Mutating an antibody Fv against a Cytophagales helix-turn-helix protein

The binder covered a patch of helices and adjoining loops on a helix-turn-helix protein from Cytophagales, a surface where small hydrophobic side chains lay between acidic ones. The structures and binding effects described here may be plausible, but all were computed rather than measured.

Target sequence: MPFRLWLVFLQGISLLELMEDKEIITAYGKLLKEYRERLNLSQEALADLIDSHPTHISRLENGHKQPTLVTIFKLAAALDLKPEGYIKAISESLRKE

Starting Fv: VH: QVQLLESGGGLVQPGGSLRLSCAASGFPVYLRALSWVRQAPGKGLEWVSGIGPSPNDIYYADSVKGRFTISRDNSKNTLYLQMNSLRAEDTAVYYCARAHSVTNIKSGLSYWGQGTLVTVSS VL: QSVLTQPPSASGTPGQRVTISCSGSSSNIGSNDVSWYQQLPGTAPKLLIYKNDRRLSGVPDRFSGSKSGTSASLAISGLQSEDEADYYCSAWDSSLNAGVFGGGTKLTVL

Computed backbone of the complex, before any changes:
């Protein structure tokens, strides 16, 4: 029994979801970093704005964690953005890649 | 750029009413915590009222409870302070200010308007 | 009478270190973060320090804050003539469910 098939079976539908989700999560994280740096905010300073920890910001920016809907709203507010504008920017980024 | 612009100040008699407006630009007013702070001429700062992102996150200083009402109109991106039963001691410059923290009304106020003068005098 | 107590005035010469104290209670400074504001004549207040010791972006590092128990302190090192202003401490008061300010300290640079 091929070892690769066993690994895929264990990770089945999750691997397919991760491929699509990873593109979106990566785009979110790249835009988060760009907006934060445009405002001259450290990861610690941005985390302070939403009462969070800089490791949470780091994980989001590096695509290691999917943001919750609540996190998207809080971070948009911290960056002085409308949440719908942030979602639009992610969508546009994905279309151009 | 974040900007806050107060208006609606003026001269009013004791017992009168006045509504202050704070037009916000550069951010959606419904996503942030905002406060009114006043300063009587030649005096220190006094916190008056605050409103957070949550609908029930409304607070008043004891000196204004029952007389003042804080509110916002999200379609106009504007914060209001309705002031009723005005007294001479309400005479002050009124500032609109935004909390630094998104989630915490209790945080420091990182953006301020220029203020609007309210004078309560016979 | 302000809820938080500050000295009404302070002074120093250019280059000196000056501290401004802020005294409160368990319901305000003892339980909640302290902020510090600078107010130049004829202008709105400007936030310097939040969360007791964090400088807002753009505030020079010669400004620092600290908190111990129910008291807080603002320190200004390398004092400069443009530091001449009124300084206010502030915190939330959990028993009043409201923000509170100190009475303010007028800093004179000699």
């Amino acid at each position: 029994m091929p070892f690769r098939l066993w690994l895929v079976f264990l990770q089945g539908i999750s691997l397919l979801e991760l491929m699509e989700d990873k593109e979106i999560i990566t785009a979110y994280g790249k835009l988060l970093k760009e907006y934060r740096e445009r405002l001259n905010l450290s990861q610690e300073a941005l985390a302070d704005l939403i009462d969070s920890h800089p490791t949470h910001i780091s994980r989001l920016e590096n695509g290691h964690k999917q943001p919750t809907l609540v996190t998207i709203f809080k971070l948009a507010a911290a960056l002085d953005l409308k949440p719908e504008g942030y979602i639009k920017a992610i969508s546009e980024s994905l279309r151009k890649e | 750029q974040v900007q806050l612009l107060e208006s609606g100040g003026g001269l009013v008699q004791p017992g009168g009413s006045l509504r202050l407006s704070c037009a916000a630009s550069g951010f959606p007013v419904y996503l942030r915590a905002l406060s009114w702070v006043r300063q009587a001429p030649g005096k220190g700062l006094e916190w008056v009222s605050g409103i957070g992102p949550s609908p029930n996150d409304i607070y008043y200083a004891d000196s204004v409870k029952g007389r003042f009402t804080i509110s916002r109109d999200n379609s106009k991106n504007t914060l209001y302070l309705q002031m009723n039963s005005l007294r001479a001691e309400d005479t002050a410059v009124y500032y609109c200010a935004r909390a630094h923290s998104v989630t915490n009304i209790k945080s420091g106020l990182s953006y301020w308007g220029q203020g609007t003068l309210v004078t309560v005098s016979s | 009478q302000s809820v938080l107590t500050q000295p009404p005035s302070a002074s120093g010469t250019p280059g000196q270190r000056v501290t401004i104290s802020c005294s409160g209670s368990s319901s305000n400074i003892g339980s909640n973060d302290v902020s510090w504001y600078q107010q130049l004549p004829g202008t709105a207040p400007k936030l310097l320090i939040y969360k007791n010791d964090r400088r807002l972006s753009g505030v020079p590092d010669r400004f620092s804050g600290s908190k111990s128990g129910t008291s807080a302190s603002l320190a200004i090192s390398g004092l400069q003539s443009e530091d001449e202003a009124d300084y206010y401490c502030s915190a939330w008061d959990s028993s009043l469910n409201a923000g509170v300010f100190g009475g303010g300290t007028k800093l004179t640079v000699l």

Binder residues are marked HC (heavy chain) or LC (light chain), and unmarked residues belong to the target. Numbering runs sequentially along each chain and follows no antibody scheme.

In the starting model, HC CDR3 lay across L49, I50, D51, K74, A77 and A78. HC CDR1 met A77 and the stretch from D80 to P83, while the region around LC CDR2 faced E44, D48 and D51. This design was the first running best.

Trial 1. HC F27I, HC R98K and LC K51T replaced a ring that rested on D80, an arginine salt-bridged to D80, and a lysine bridging to D48 and D51. Relative to the running best, the variant was predicted to bind far worse. It could not be placed on the target with confidence. Threonine has no charge, and lysine lacks arginine's forked hydrogen-bonding head, so weaker pairing with the acids was a plausible cause, though no mutation could be singled out.

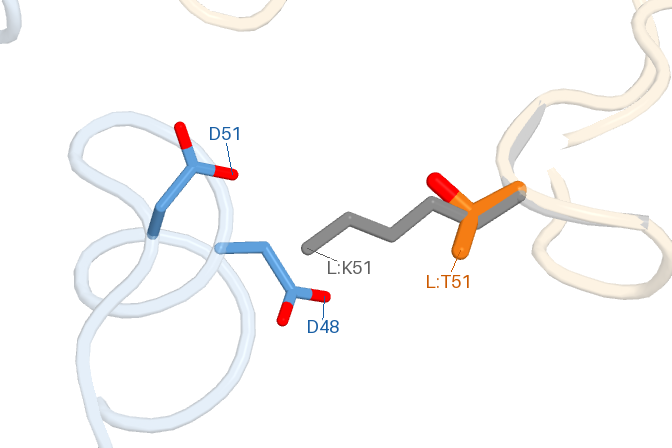
LC K51T beside D48 and D51, laid onto the earlier design's pose, with the old side chain gray, the new one orange and target residues blue. In every panel, a dashed line is a polar contact in that particular model; some don't hold up in repeat predictions, and the text doesn't count them.

Trial 2. LC L56Q changed a CDR2 leucine that had no lasting contact with the target. Under this mutation, predicted binding was essentially unaffected. The glutamine found no partner either, although HC H100 now leaned on D48. A side chain outside the interface presumably had little to gain from becoming polar.

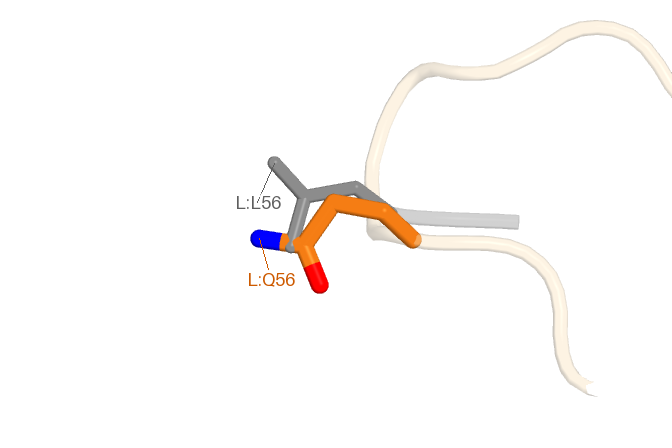
LC L56Q, with no target residue near enough to draw.

Trial 3. HC V102N, LC Y50G and LC K51S came together. The valine had nestled against I50, A77 and A78 while its backbone hydrogen-bonded to that of L49. The framework tyrosine had lain against D48, and the lysine had paired with D48 and D51. Against the target, this form was predicted to perform far worse than the running best. No reliable pose emerged. A polar amide on a hydrophobic patch, a missing ring and a missing charge could each have contributed.

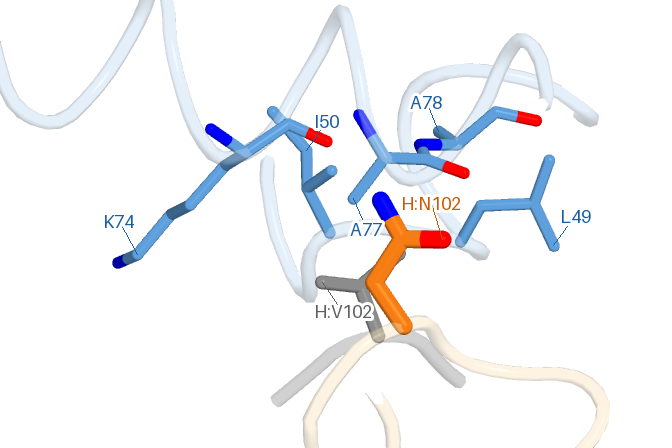
HC V102N with L49, I50, K74, A77 and A78, laid onto the earlier design's pose.

Trial 4. HC S54D put a negative charge in CDR2, where the serine had made no consistent contact. According to the prediction, the variant bound about as well as the running best. The aspartate also stayed clear of the target, which probably explained the tolerance. Elsewhere, LC K51 lost its bridge to D51 but settled against D48, and LC R54 against E44.

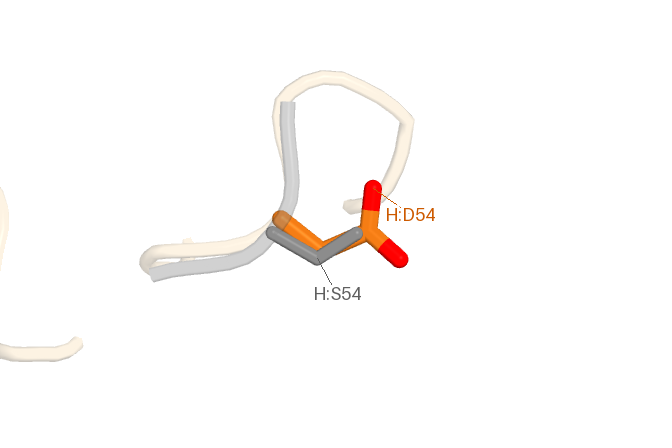
HC S54D, with no target residue within drawing range.

Trial 5. HC G26T added a side chain at a CDR1 glycine that only grazed D80. The mutation was expected to leave affinity intact. Threonine likewise just brushed D80, and HC F27 slipped off that residue, while the light chain contacts shifted as in trial 4. This edge of the interface seemed to have some slack.

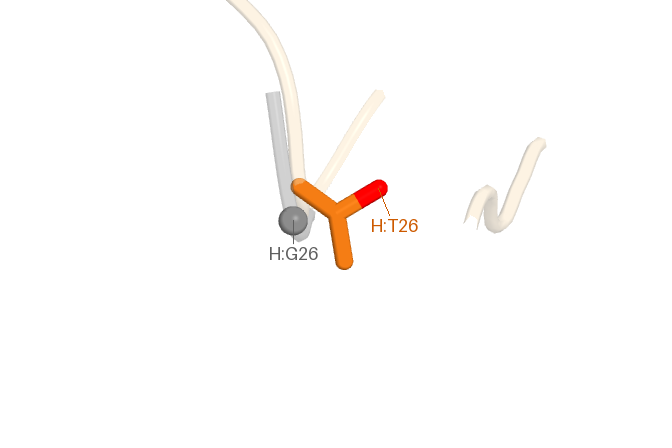
HC G26T, shown without target residues because none is close enough.

Trial 6. HC F27L, HC P28L and HC L31N altered CDR1, where phenylalanine had touched D80, proline L81 and K82, and leucine A77 and P83. Relative to the running best, the variant was predicted to bind worse. HC L28 kept the proline's partners and added packing and a backbone hydrogen bond with D80. However, HC L27 hardly reached D80, HC N31 only skimmed F73 and A77, and LC R54 lost its bridge to E44. Poorer hydrophobic cover of A77 and P83 may have helped outweigh the new bond.

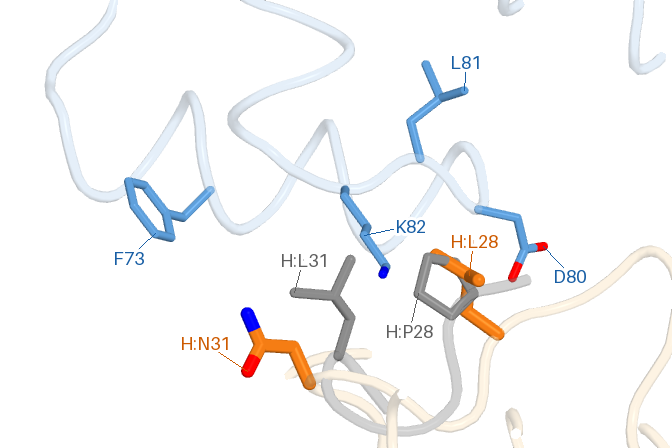
HC P28L and HC L31N with F73, D80, L81 and K82, the old binder laid onto the new pose.

Trial 7. HC P28I, HC S101G and LC R54Y replaced the proline on L81 and K82, a serine hydrogen-bonded to D51, and an arginine bridging to E44 and D48. Under these mutations, modelled binding was worse. Isoleucine held only K82, glycine just grazed L49, and tyrosine scarcely met D48. A new hydrogen bond from HC H100 to D48 apparently could not offset the losses at all the mutated sites.

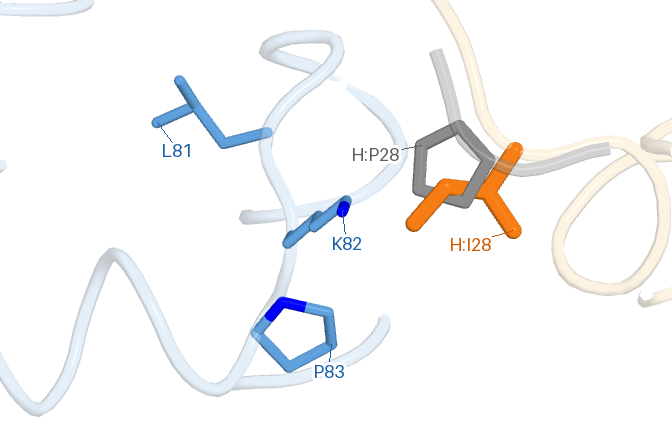
HC P28I beside L81, K82 and P83.

Trial 8. HC V29S changed a CDR1 valine with no regular target contact, and HC H100L a CDR3 histidine that rested on L49. Against the target, this form was predicted to perform better, and it became the running best. The serine stayed out of contact and the leucine packed on L49, while LC K51 let go of D51. Leucine may have been a better hydrophobic match for L49 than the polar histidine, but an indirect contribution from the serine could not be excluded.

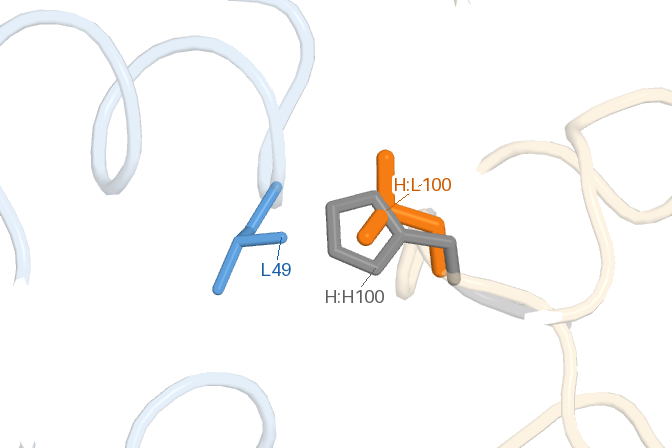
HC H100L against L49.

Trial 9. LC R54Y, now alone, replaced the arginine that paired with E44 and D48. The variant was predicted to bind the target worse than the running best. Tyrosine made only glancing contact with either acid. This isolated the cost of the mutation and suggested that the site needed a positive charge, for which a bulky neutral ring was no substitute.

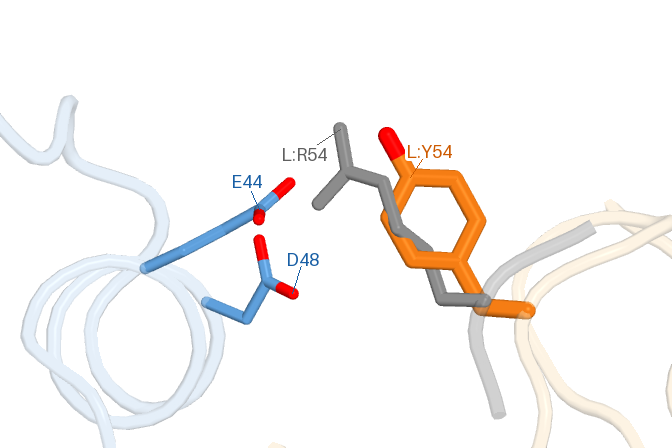
LC R54Y facing E44 and D48.

Trial 10. HC R98Y, HC S101N and LC Y50I changed the arginine bridged to D80, the serine bonded to D51, and the tyrosine that by now both packed on and hydrogen-bonded to D48. Together they were expected to lower affinity sharply. The complex could not be modelled with confidence. Each mutation disturbed the partner of an aspartate, so the damage may have been spread across the site.

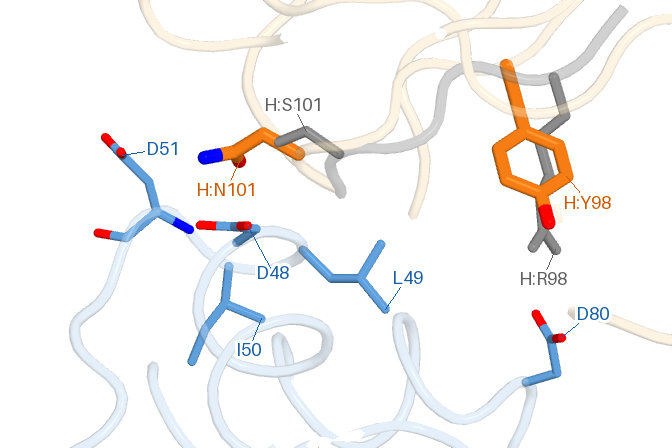
HC S101N and HC R98Y with D48, L49, I50, D51 and D80.

Trial 11. HC N104T, LC S31G and LC S57L affected peripheral positions. The asparagine had grazed D51, LC S31 had no stable contact, and LC S57 had brushed N40. Relative to the running best, the variant was predicted to bind better, and all three mutations were carried forward. The leucine packed against N40, while threonine still only grazed D51 and glycine remained out of contact. HC V102 gained packing on I50 and K74, and LC K51 recovered its bridge to D51. Leucine's longer reach and a better-seated HC CDR3 were both possible explanations.

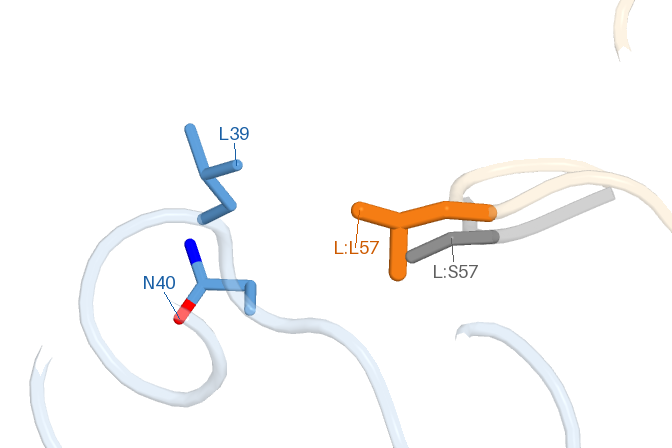
LC S57L near L39 and N40.

Trial 12. LC Y50N shortened the tyrosine whose ring lay on D48 and which hydrogen-bonded to it. Under this mutation, computed binding was worse. Asparagine made no lasting contact, LC K51 stopped packing on D48, and LC R54 lost hold of E44. The ring therefore seemed to support its charged neighbours as well as touching the target itself.

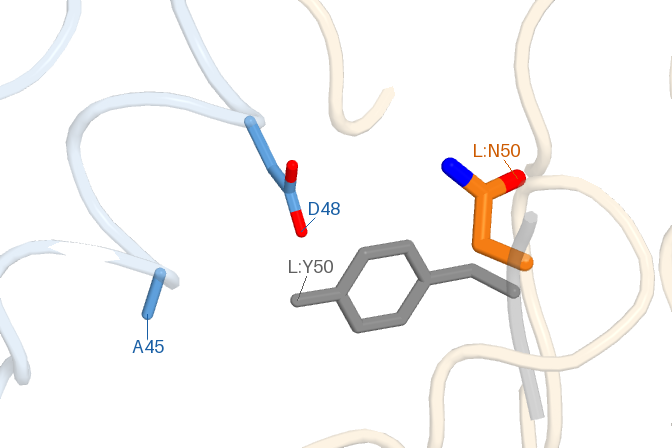
LC Y50N near A45 and D48.

Trial 13. LC Y50R placed a positive charge at the same tyrosine beside D48. Against the target, this form was predicted to perform worse than the running best. Arginine did form a salt bridge with D48, but LC R54 again lost E44, and HC S101 lost its hydrogen bond to D51. With LC K51 and LC R54 already serving D48, another cation probably added less than the ring had provided.

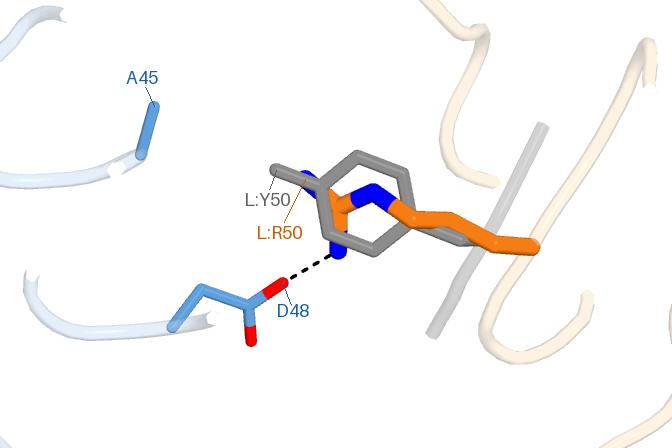
LC Y50R near A45 and D48.

Trial 14. HC A33V enlarged a CDR1 alanine that made no steady contact, and LC L57S reverted the leucine lying on N40. According to the prediction, the variant bound much like the running best, which was retained. Valine stayed out of contact and serine only brushed N40, while several contacts elsewhere came and went. Unless the valine compensated, packing on N40 was probably not the main source of the gain in trial 11.

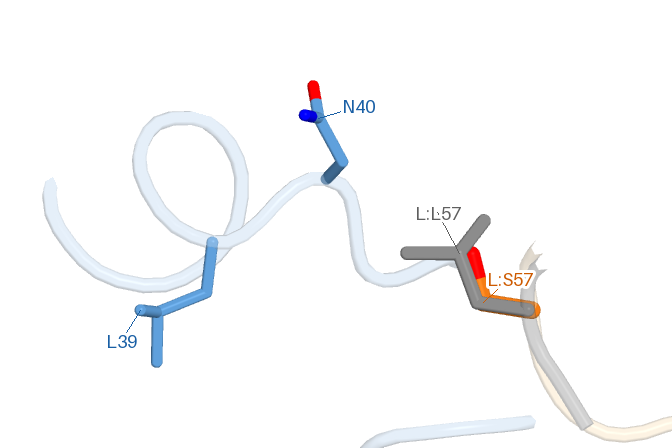
LC L57S near L39 and N40.

Trial 15. HC L100V and HC V102I changed the leucine on L49 and the valine seated among I50, K74, A77 and A78. The pair was expected to lower affinity greatly. Both new residues kept the same partners, including the backbone bond to L49, although HC R32 stopped packing on A77 and LC K51 lost D51. The contacts did not explain so large a drop. Isoleucine may have crowded a snug site, or the shorter, branched valine may have fitted L49 poorly.

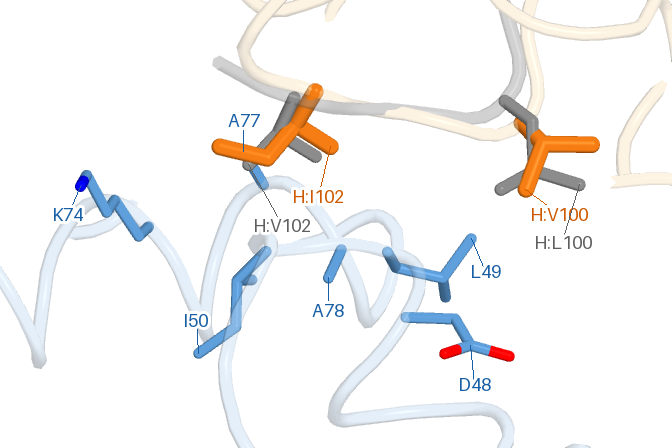
HC V102I and HC L100V with D48, L49, I50, K74, A77 and A78.

Trial 16. HC L100F put an aromatic ring in place of the leucine on L49. Relative to the running best, it was predicted to bind about the same and was not kept. Phenylalanine covered D48 as well as L49, but HC S101 lost its bond to D51. The position evidently had room for a larger hydrophobic group, with the extra packing perhaps cancelled by the lost bond.

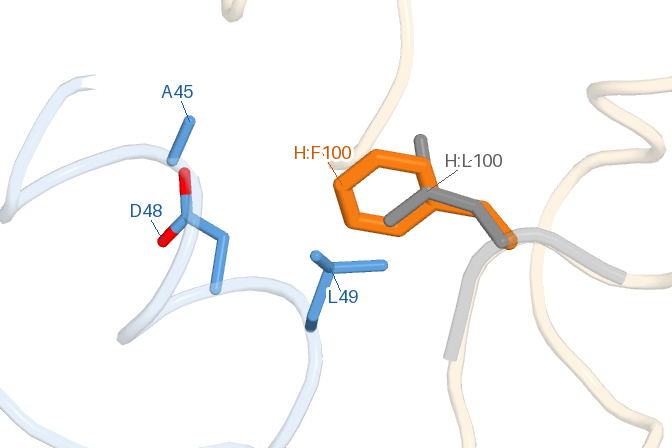
HC L100F with A45, D48 and L49.

Trial 17. HC A99P changed a CDR3 alanine with no persistent target contact, between HC R98 and HC L100. Under this mutation, predicted binding was better, and the variant became the running best. Proline made no contact either, and HC R32 packing on A77 and the LC K51 bridge to D51 both disappeared, so contacts did not account for the gain. Proline restricts the backbone and may have held the loop nearer its bound shape.

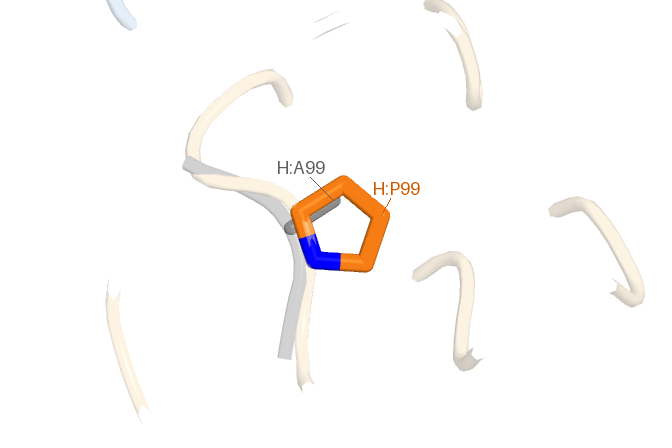
HC A99P, with no target residue close enough to show.

Trial 18. HC L31F, HC L100E and HC V102I replaced the leucine on A77 and P83, the leucine on L49, and the valine among I50, K74, A77 and A78. Against the target, this form was predicted to perform far worse than the running best. No dependable pose was found. Glutamate brought a negative charge to hydrophobic L49, next to acidic D48, and the other mutations added bulk around A77. HC V102I had also been present in trial 15, which made it suspect, but it was never tested alone.

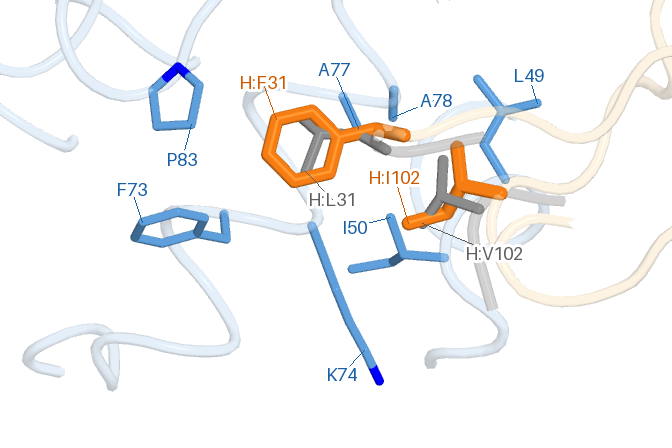
HC V102I and HC L31F with L49, I50, F73, K74, A77, A78 and P83.

The overall best was the design from trial 17, which carried HC V29S, HC A99P, HC H100L, HC N104T, LC S31G and LC S57L. It had a confidently modelled interface and was predicted to bind far better than the starting Fv.

Final Fv: VH: QVQLLESGGGLVQPGGSLRLSCAASGFPSYLRALSWVRQAPGKGLEWVSGIGPSPNDIYYADSVKGRFTISRDNSKNTLYLQMNSLRAEDTAVYYCARPLSVTTIKSGLSYWGQGTLVTVSS VL: QSVLTQPPSASGTPGQRVTISCSGSSSNIGGNDVSWYQQLPGTAPKLLIYKNDRRLLGVPDRFSGSKSGTSASLAISGLQSEDEADYYCSAWDSSLNAGVFGGGTKLTVL

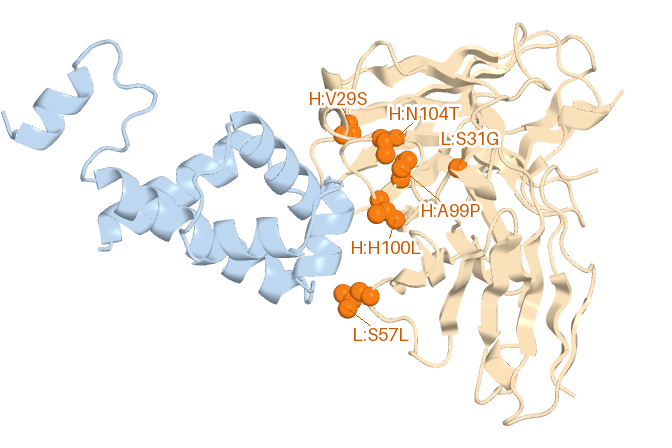
The whole final complex, with the target pale blue, the binder pale orange and side chains that differ from the start as orange spheres.

For this target, the predictions favored a hydrophobic centre flanked by partners for the acids. At the centre they favored valine at HC 102, over I50, K74, A77 and A78, and leucine or phenylalanine at HC 100, on L49. Proline at HC 99 helped, possibly by stiffening the loop, and the hydroxyl-bearing HC S101 and HC T103 served D51. On one flank, HC R32 and HC R98 paired with D80, while HC F27, HC P28 and HC L31 covered D80 to P83 and A77. On the other, LC R54 paired with E44 and D48, and LC Y50 and LC K51 held D48. The bridge from LC K51 to D51 appeared dispensable.

The clearest changes to avoid were trading the charge of LC R54 for tyrosine and swapping the LC Y50 ring for asparagine or arginine. On the weaker evidence of combined mutations, the predictions also argued against a polar or larger residue at HC 102, valine or an acid at HC 100, and replacing HC L31, HC R98, HC S101 or LC K51.